Target, subunit D of an A-type ATP synthase from Thermoproteota: MALERKVLPTKINLIRLRREYRAIRRIRRVLEEKRDVLLLYIRQSIDEYEESYKKVSEALMRAYEEFMMASAEAGFDPIHAFARTVSPELRVDIQERVLFAVRVPALNLKHETIPKVLPSPLRTVPRLVFARKLLIEGLESMLKLAETEIALRKLINELRETQRLINAIDNQIIPRYEKTIKYIKLVLDERMREEVIRLKMLKRKLAVKRR

Starting design, a 65-residue minibinder: SSAELAVPLYFLSILESLKRIILRVYDRFLGDDDDGDDLAEARRSVRRRFSPWSSRIIEAFARRL

Computed backbone of the complex, before any changes:
Amino acid sequence: MALERKVLPTKINLIRLRREYRAIRRIRRVLEEKRDVLLLYIRQSIDEYEESYKKVSEALMRAYEEFMMASAEAGFDPIHAFARTVSPELRVDIQERVLFAVRVPALNLKHETIPKVLPSPLRTVPRLVFARKLLIEGLESMLKLAETEIALRKLINELRETQRLINAIDNQIIPRYEKTIKYIKLVLDERMREEVIRLKMLKRKLAVKRR
Amino acid sequence: SSAELAVPLYFLSILESLKRIILRVYDRFLGDDDDGDDLAEARRSVRRRFSPWSSRIIEAFARRL
Repeated sequence: MALERKVLPTKINLIRLRREYRAIRRIRRVLEEKRDVLLLYIRQSIDEYEESYKKVSEALMRAYEEFMMASAEAGFDPIHAFARTVSPELRVDIQERVLFAVRVPALNLKHETIPKVLPSPLRTVPRLVFARKLLIEGLESMLKLAETEIALRKLINELRETQRLINAIDNQIIPRYEKTIKYIKLVLDERMREEVIRLKMLKRKLAVKRR
Repeated sequence: SSAELAVPLYFLSILESLKRIILRVYDRFLGDDDDGDDLAEARRSVRRRFSPWSSRIIEAFARRL
């Protein structure tokens, strides 16, 4: 679009366009380097995602099994009464950190907002305390999985945007600059050849006068 | 029996609370990338960004009820 206008074929414009062309090629190289680094971070994030996914499934199943075992030991009445009266409003502390040009969350579960198993320490069964500890680990694993998934999605989006810019430079901007520079060079070369011819004709006229 | 349902209900209640928080985090961090103003595609994109892993985990525990 910006290069659809005809540019006057002058030496000044040729120099300007060549300078702009070199700057555009430098920008393209920086974008390629950004793309390469993004790919490394994406591969690392995929590994972290798979690890976190395994941890979530394992941790929550262990916590569930421990709660079932603790209920069998203590009876279900204490857990049932507590479960019916609890309306959990978990809180997560949300911080931002920068991971190579993208903002990603850092999530921390506020442990004090996790429902206690029993209202009184005197009635707490040790297995229930252990089961609650495993639940907390599972919830932290879920938050880590969410962190990793968001980071991965943002990195992939940034990669796609970077590639779109590279493609626009390659398919639209660079060809337009190359075509315009070539045209101006051809016009200026033709003007130079014409001027040489005029100078040769003048020289012949001057030589004839000395006869 | 109803007493045996206490543990699954306790887990589901806590998991649903965390799922709501995770969905808000997804909206906060991923919503800006796809927003056109009134675009139905933008709203559909937000739905696709919420990973089914959280729903699958909650469904797995719900099936034990």

The site is a long, mostly hydrophobic surface formed by target helices and bordered by strands and loops. The binder has two helices, and the first makes nearly all the starting contacts. Near its beginning, binder V7, Y10 and F11 gather around target F67. Further along, binder I14, L18, I21 and I22 cover a stretch that includes target L90, L139, M142, L143 and A146. The far end is more polar: binder Y26 hydrogen-bonds to target E149, binder R28 forms a salt bridge with target E96, and binder L30 lies against target R153 and K154.

All structures and binding outcomes here are computed predictions, not measurements.

## Variant 1: D38N

Binder D38, in the second helix, has no steady contact with the target. Asparagine keeps its shape while removing its negative charge.

The variant scores above the starting design and becomes the incumbent. N38 just grazes target R153 and N157, while binder I14 loses its contact with target P115. These contacts hardly explain the gain. One possibility is that a neutral side chain eases repulsion within this aspartate-rich stretch of the binder.

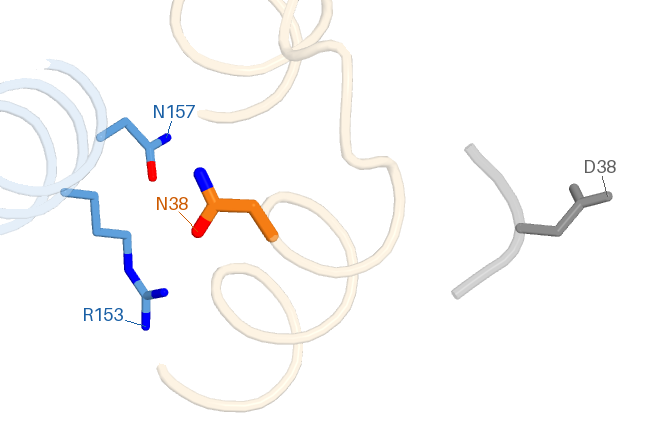
D38N near target R153 and N157, with the old binder laid onto the new pose; the old side chain is gray, the new one orange and target residues blue. In every panel, a dashed line is a polar contact in that particular model; the description keeps to bonds found in a majority of the models.

## Variant 2: I14A

In the incumbent, binder I14 rests against target L139 from the middle of the first helix. Alanine trims it to a methyl group.

This substitution is predicted to be deleterious and is not kept. A14 no longer reaches target L139 and only brushes P88 and L90. Binder W53 gains a contact with target M61, but that apparently does not make up for the hydrophobic packing given up at position 14.

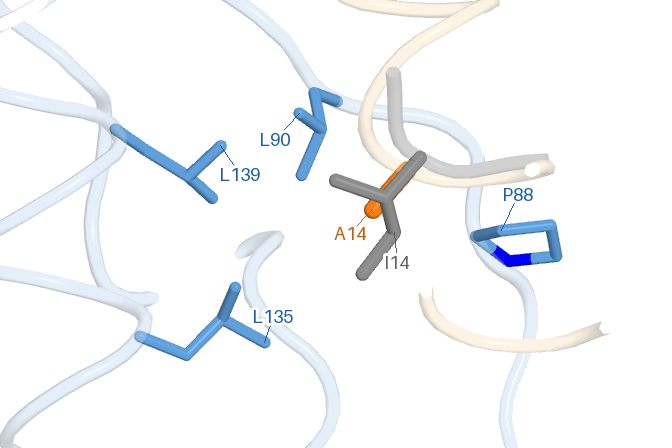
I14A among target P88, L90, L135 and L139.

## Variant 3: D33H

Binder D33 sits in the loop between the helices and hydrogen-bonds to target N157. Histidine replaces its carboxylate with a larger, mostly neutral ring.

The change is predicted to be neutral, so the incumbent stays. H33 makes only glancing contact with target N157, and binder A6 comes away from target H80. Since the hydrogen bond disappears at no evident cost, it probably contributes little, as is common for polar contacts that compete with water.

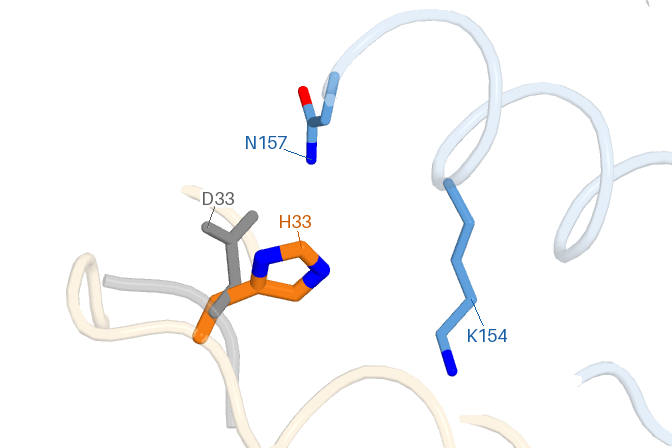
D33H beside target K154 and N157.

## Variant 4: I14V

Here binder I14, the neighbor of target L139, becomes valine, which is also beta-branched but one carbon smaller.

The variant ranks about level with the incumbent, and isoleucine is retained. V14 still meets target L139 and also lies against L90. Set beside alanine, this suggests that the position can spare a carbon as long as enough hydrophobic bulk remains to reach the target.

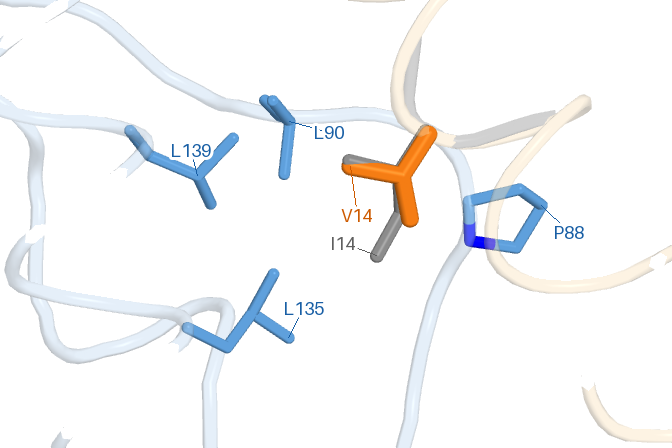
I14V with target P88, L90, L135 and L139.

## Variant 5: L30N

At the end of the first helix, binder L30 leans on target R153 and K154. Asparagine is roughly similar in size, but polar.

The result is a poorer predicted binder, and leucine stays. N30 scarcely reaches either target residue. Binder Y26 loses its packing and hydrogen bond with target E149 and meets R153 instead, while binder L15 leaves target M142. New contacts from binder I14 and V25 do not offset this. Arginine and lysine have long aliphatic stems, and leucine probably suits them better than an amide does, perhaps helping to seat binder Y26 as well.

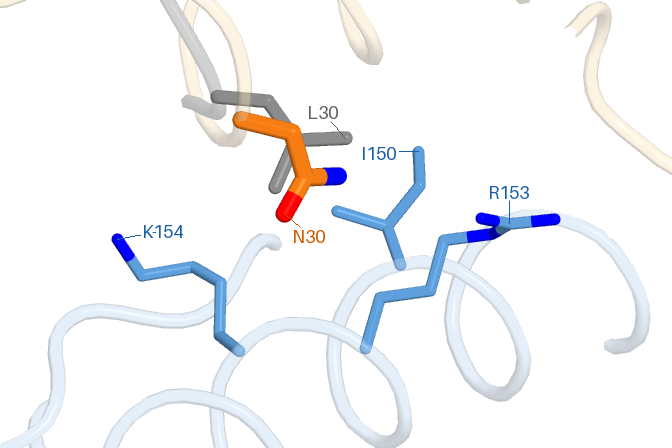
L30N next to target I150, R153 and K154.

## Variant 6: S17T

Binder S17, midway along the first helix, hydrogen-bonds to the target backbone at P88 and L90. Threonine keeps the hydroxyl and adds a methyl group.

Predicted affinity is essentially unchanged, and the substitution is not carried forward. T17 sits against target L90 without either backbone hydrogen bond. The packing may compensate for those bonds, or they may have been worth little to begin with.

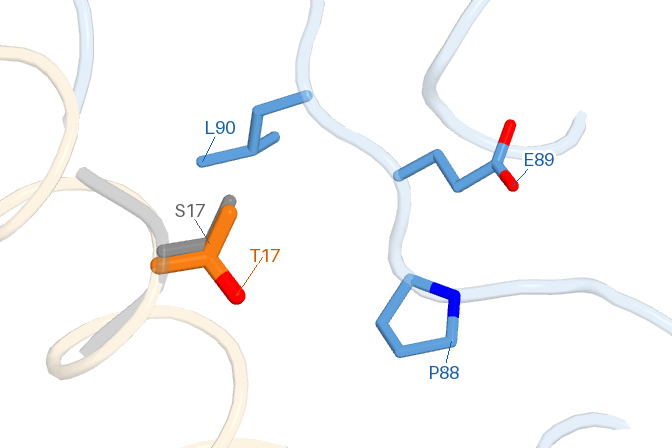
S17T alongside target P88, E89 and L90.

## Variant 7: E41R

Binder E41, on the second helix, is only just in contact with target R153. Arginine reverses its charge.

This variant scores below the incumbent and is dropped. R41 finds no steady partner, and its neighbors let go too: binder A42 leaves target R153, and target E149 loses its hydrogen bond with binder S45 and its salt bridge with binder R49. Other contacts appear, including a hydrogen bond from binder W53 to target E149. A plausible reading is that positive charge near target R153 pushes this part of the second helix out of position.

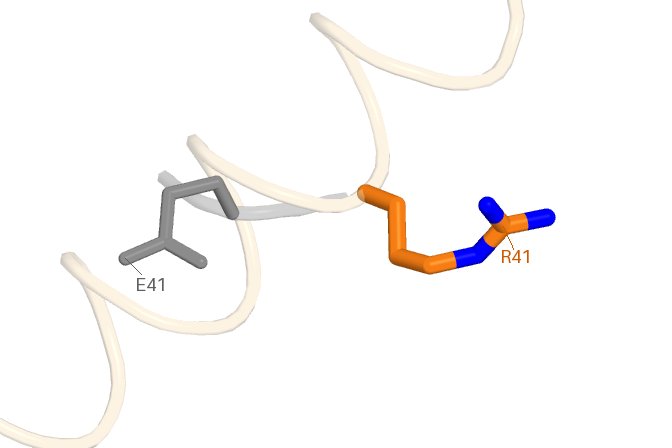
E41R with the old binder laid onto the new pose and no target residue close enough to be drawn.

## Variant 8: Y26T

Binder Y26, late in the first helix, lies across target A146, E149 and I150 and hydrogen-bonds to E149. Threonine also carries a hydroxyl, on a much shorter side chain.

The substitution is expected to reduce affinity sharply, so tyrosine remains. T26 manages only a faint contact with target I150. Binder L15, L30 and A42 also lose contacts, although I14 and F61 gain some. The tyrosine ring seems to do two jobs that threonine cannot, covering the target helix and carrying a hydroxyl out to the glutamate.

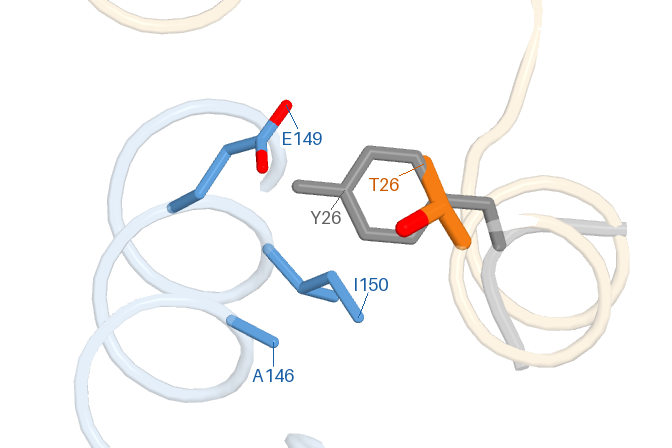
Y26T facing target A146, E149 and I150.

## Variant 9: F11A

Binder F11, early in the first helix, nestles among target L60, A63, Y64, F67 and L135. Alanine removes its ring.

The variant ranks lower, and the incumbent stands. A11 has no steady target contact, and binder V7 loses target M68, though binder I14 regains target P115. The likely cost is leaving unfilled a hydrophobic, partly aromatic pocket that is well matched to a phenyl ring.

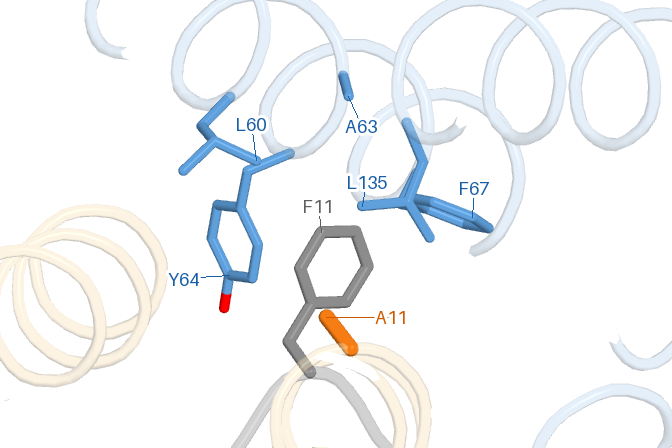
F11A amid target L60, A63, Y64, F67 and L135.

## Variant 10: I14M

Binder I14, in contact with target L139, now becomes methionine, which is longer, unbranched and more flexible.

Methionine scores below isoleucine and is not adopted. M14 reaches target L90, P115 and L135, but misses L139. Elsewhere, binder N38 gains a hydrogen bond to target R153, and binder W53 trades target V56 for M61. Touching more residues is evidently not enough. Isoleucine and valine both meet target L139, whereas alanine and methionine do not, so a compact branched group placed against that leucine may be what matters.

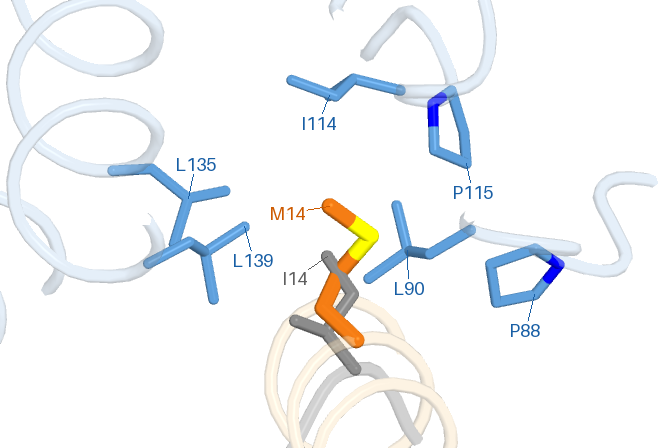
I14M surrounded by target P88, L90, I114, P115, L135 and L139.

## Variant 11: Y26E

Binder Y26, which covers target A146 and I150 and hydrogen-bonds to E149, is replaced by glutamate.

This is a far poorer predicted binder, and it is discarded. E26 keeps contact with target I150 but puts a negative charge close to E149. Binder S45 loses its hydrogen bond to that same glutamate, and gains elsewhere, including a salt bridge from binder D33 to target K154, do not rescue the design. Repulsion probably contributes, but uncharged threonine also fares very badly, so the loss of tyrosine's ring and hydrogen bond is the likelier common cause.

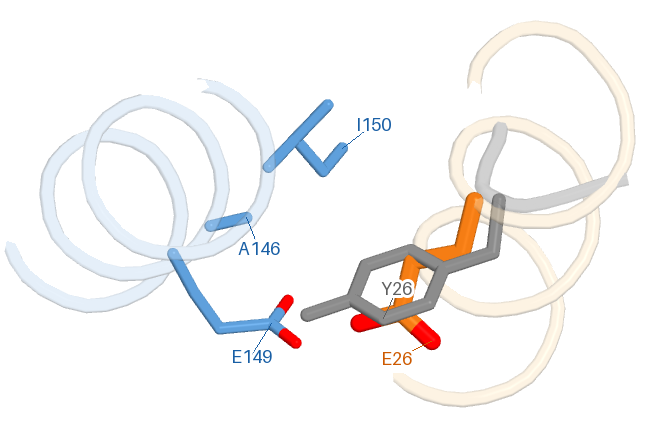
Y26E with target A146, E149 and I150.

## Variant 12: R64S

Binder R64, near the C-terminus, lies against target M68. Serine replaces the long cationic side chain with a small neutral one.

The substitution is predicted to be beneficial, and the incumbent now carries D38N and R64S. S64 hardly contacts target M68. Far away, binder E41 forms a salt bridge with target R153, while binder A6 loses target H80. Arginine may be an awkward neighbor for this hydrophobic patch, or the second helix may settle differently, but the contacts do not establish a cause.

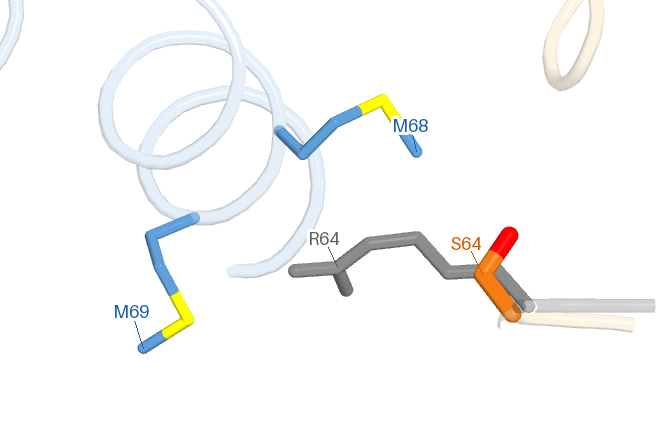
R64S near target M68 and M69.

## Variant 13: A42L

Binder A42, on the second helix, sets its methyl group against target R153. Leucine adds hydrophobic bulk there.

The variant ranks far lower than the incumbent, and alanine is kept. L42 still contacts target R153, but binder E41 loses its salt bridge to that arginine and binder S45 loses its hydrogen bond to target E149. Binder A6 and I14 pick up contacts, without saving the result. Leucine probably acts as a wedge where alanine lets the neighboring polar groups approach their partners.

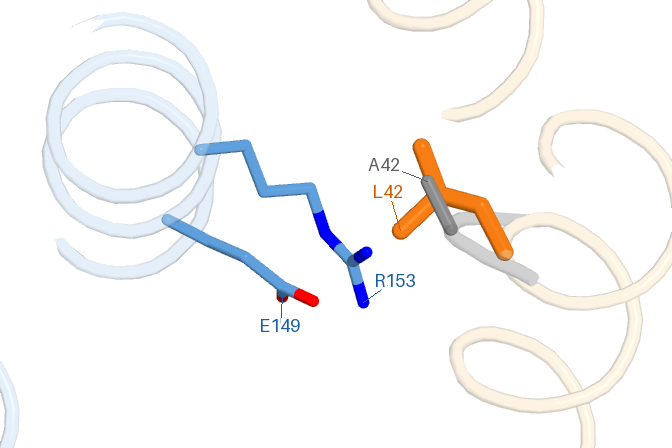
A42L beside target E149 and R153.

## Variant 14: L18Y

Binder L18, at the center of the first helix, is surrounded by target L90, L139, M142 and L143. Tyrosine brings a larger, rigid ring with a polar tip.

The change is predicted to be strongly deleterious and is not retained. Y18 keeps target M142 and L143 but loses L90 and L139. Binder L30 also leaves target I150, and the salt bridge from binder E41 breaks. This aliphatic pocket appears to fit leucine closely, with little room for a ring and no obvious partner for a hydroxyl.

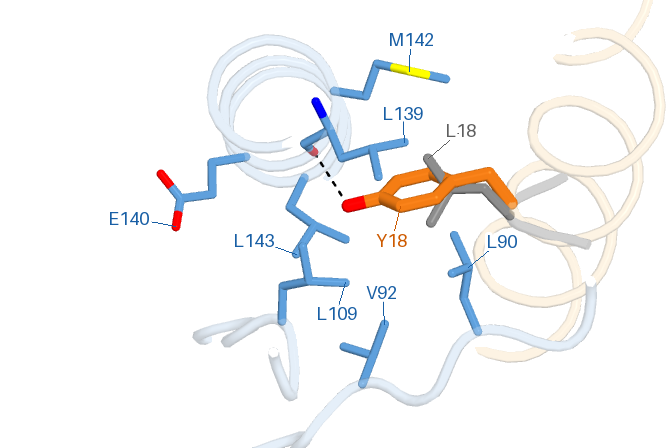
L18Y among target L90, V92, L109, L139, E140, M142 and L143.

## Variant 15: F50V

Binder F50 reaches from the second helix to target M142. Valine is smaller and, being beta-branched, less inclined to form a helix.

The variant scores far below the incumbent, which is unchanged. The binder shifts on the target, leaving V50 in marginal contact with target R153. Binder E41 and A42 lose their hold on that arginine, and binder S45 its hydrogen bond to target E149, while binder F29, W53 and L65 find new contacts. So broad a rearrangement suggests that the phenyl ring helps position the second helix, possibly by bracing it against the first.

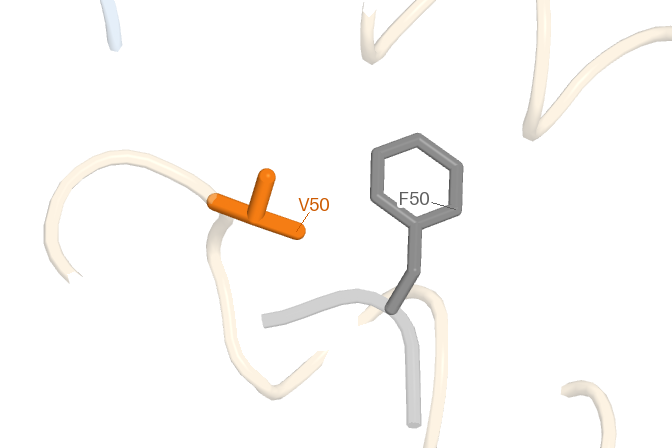
F50V with the old binder laid onto the new pose; no target residue lies near enough to be drawn.

## Variant 16: P52E

Binder P52 lies within the second helix and makes no steady target contact. Glutamate supplies a backbone NH and a flexible acidic side chain.

The substitution is expected to enhance affinity, and this variant becomes the incumbent. E52 hydrogen-bonds to target Y53, binder R49 settles against the same tyrosine, and binder I57 meets target M61. The new bond may be responsible, or removing proline may allow a more regular helix; this variant cannot separate the two. The salt bridge from binder E41 to target R153 is lost, so it seems dispensable.

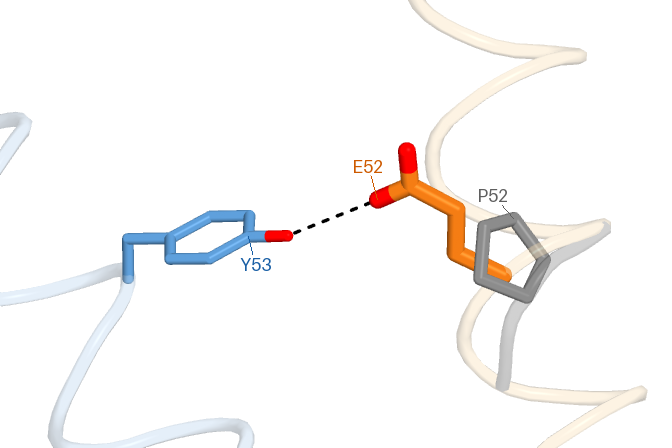
P52E next to target Y53.

## The resulting design

The best design overall carries D38N, R64S and P52E: SSAELAVPLYFLSILESLKRIILRVYDRFLGDDDDGDNLAEARRSVRRRFSEWSSRIIEAFARSL

It ranks far higher than the starting design, and its interface is predicted with confidence. The first helix keeps its long hydrophobic footprint, and the second now contributes from binder N38, hydrogen-bonded to target R153, through to binder A60, against target Y64.

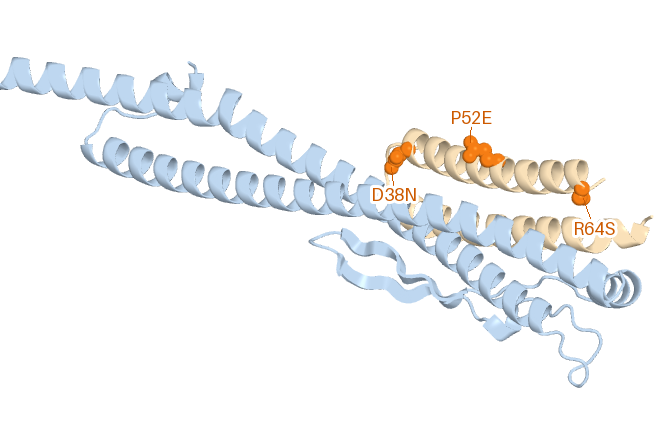
The whole final complex, with the target pale blue, the binder pale orange and the side chains that differ from the start as orange spheres.

## What this target wants

The predictions favor a first helix with closely fitted hydrophobic side chains: a ring at binder position 11 for the pocket around target F67, isoleucine or valine at 14 against target L139, and leucine at 18 and 30. They strongly favor tyrosine at binder position 26, covering target A146 and I150 while hydrogen-bonding to E149. The hydrogen bonds from binder positions 17 and 33 appear less important.

On the second helix, they favor a small residue at binder position 42, phenylalanine at 50, and polar partners for target E149 at 45 and 49. The gains all come from positions that had little or no target contact, with asparagine preferred at 38, glutamate at 52 and serine at 64. The binder changes to avoid, by these predictions, are removing the rings at 11, 26 or 50, using alanine or methionine at 14, enlarging 18 or 42, putting a short polar residue at 30, and placing positive charge at 41, close to target R153.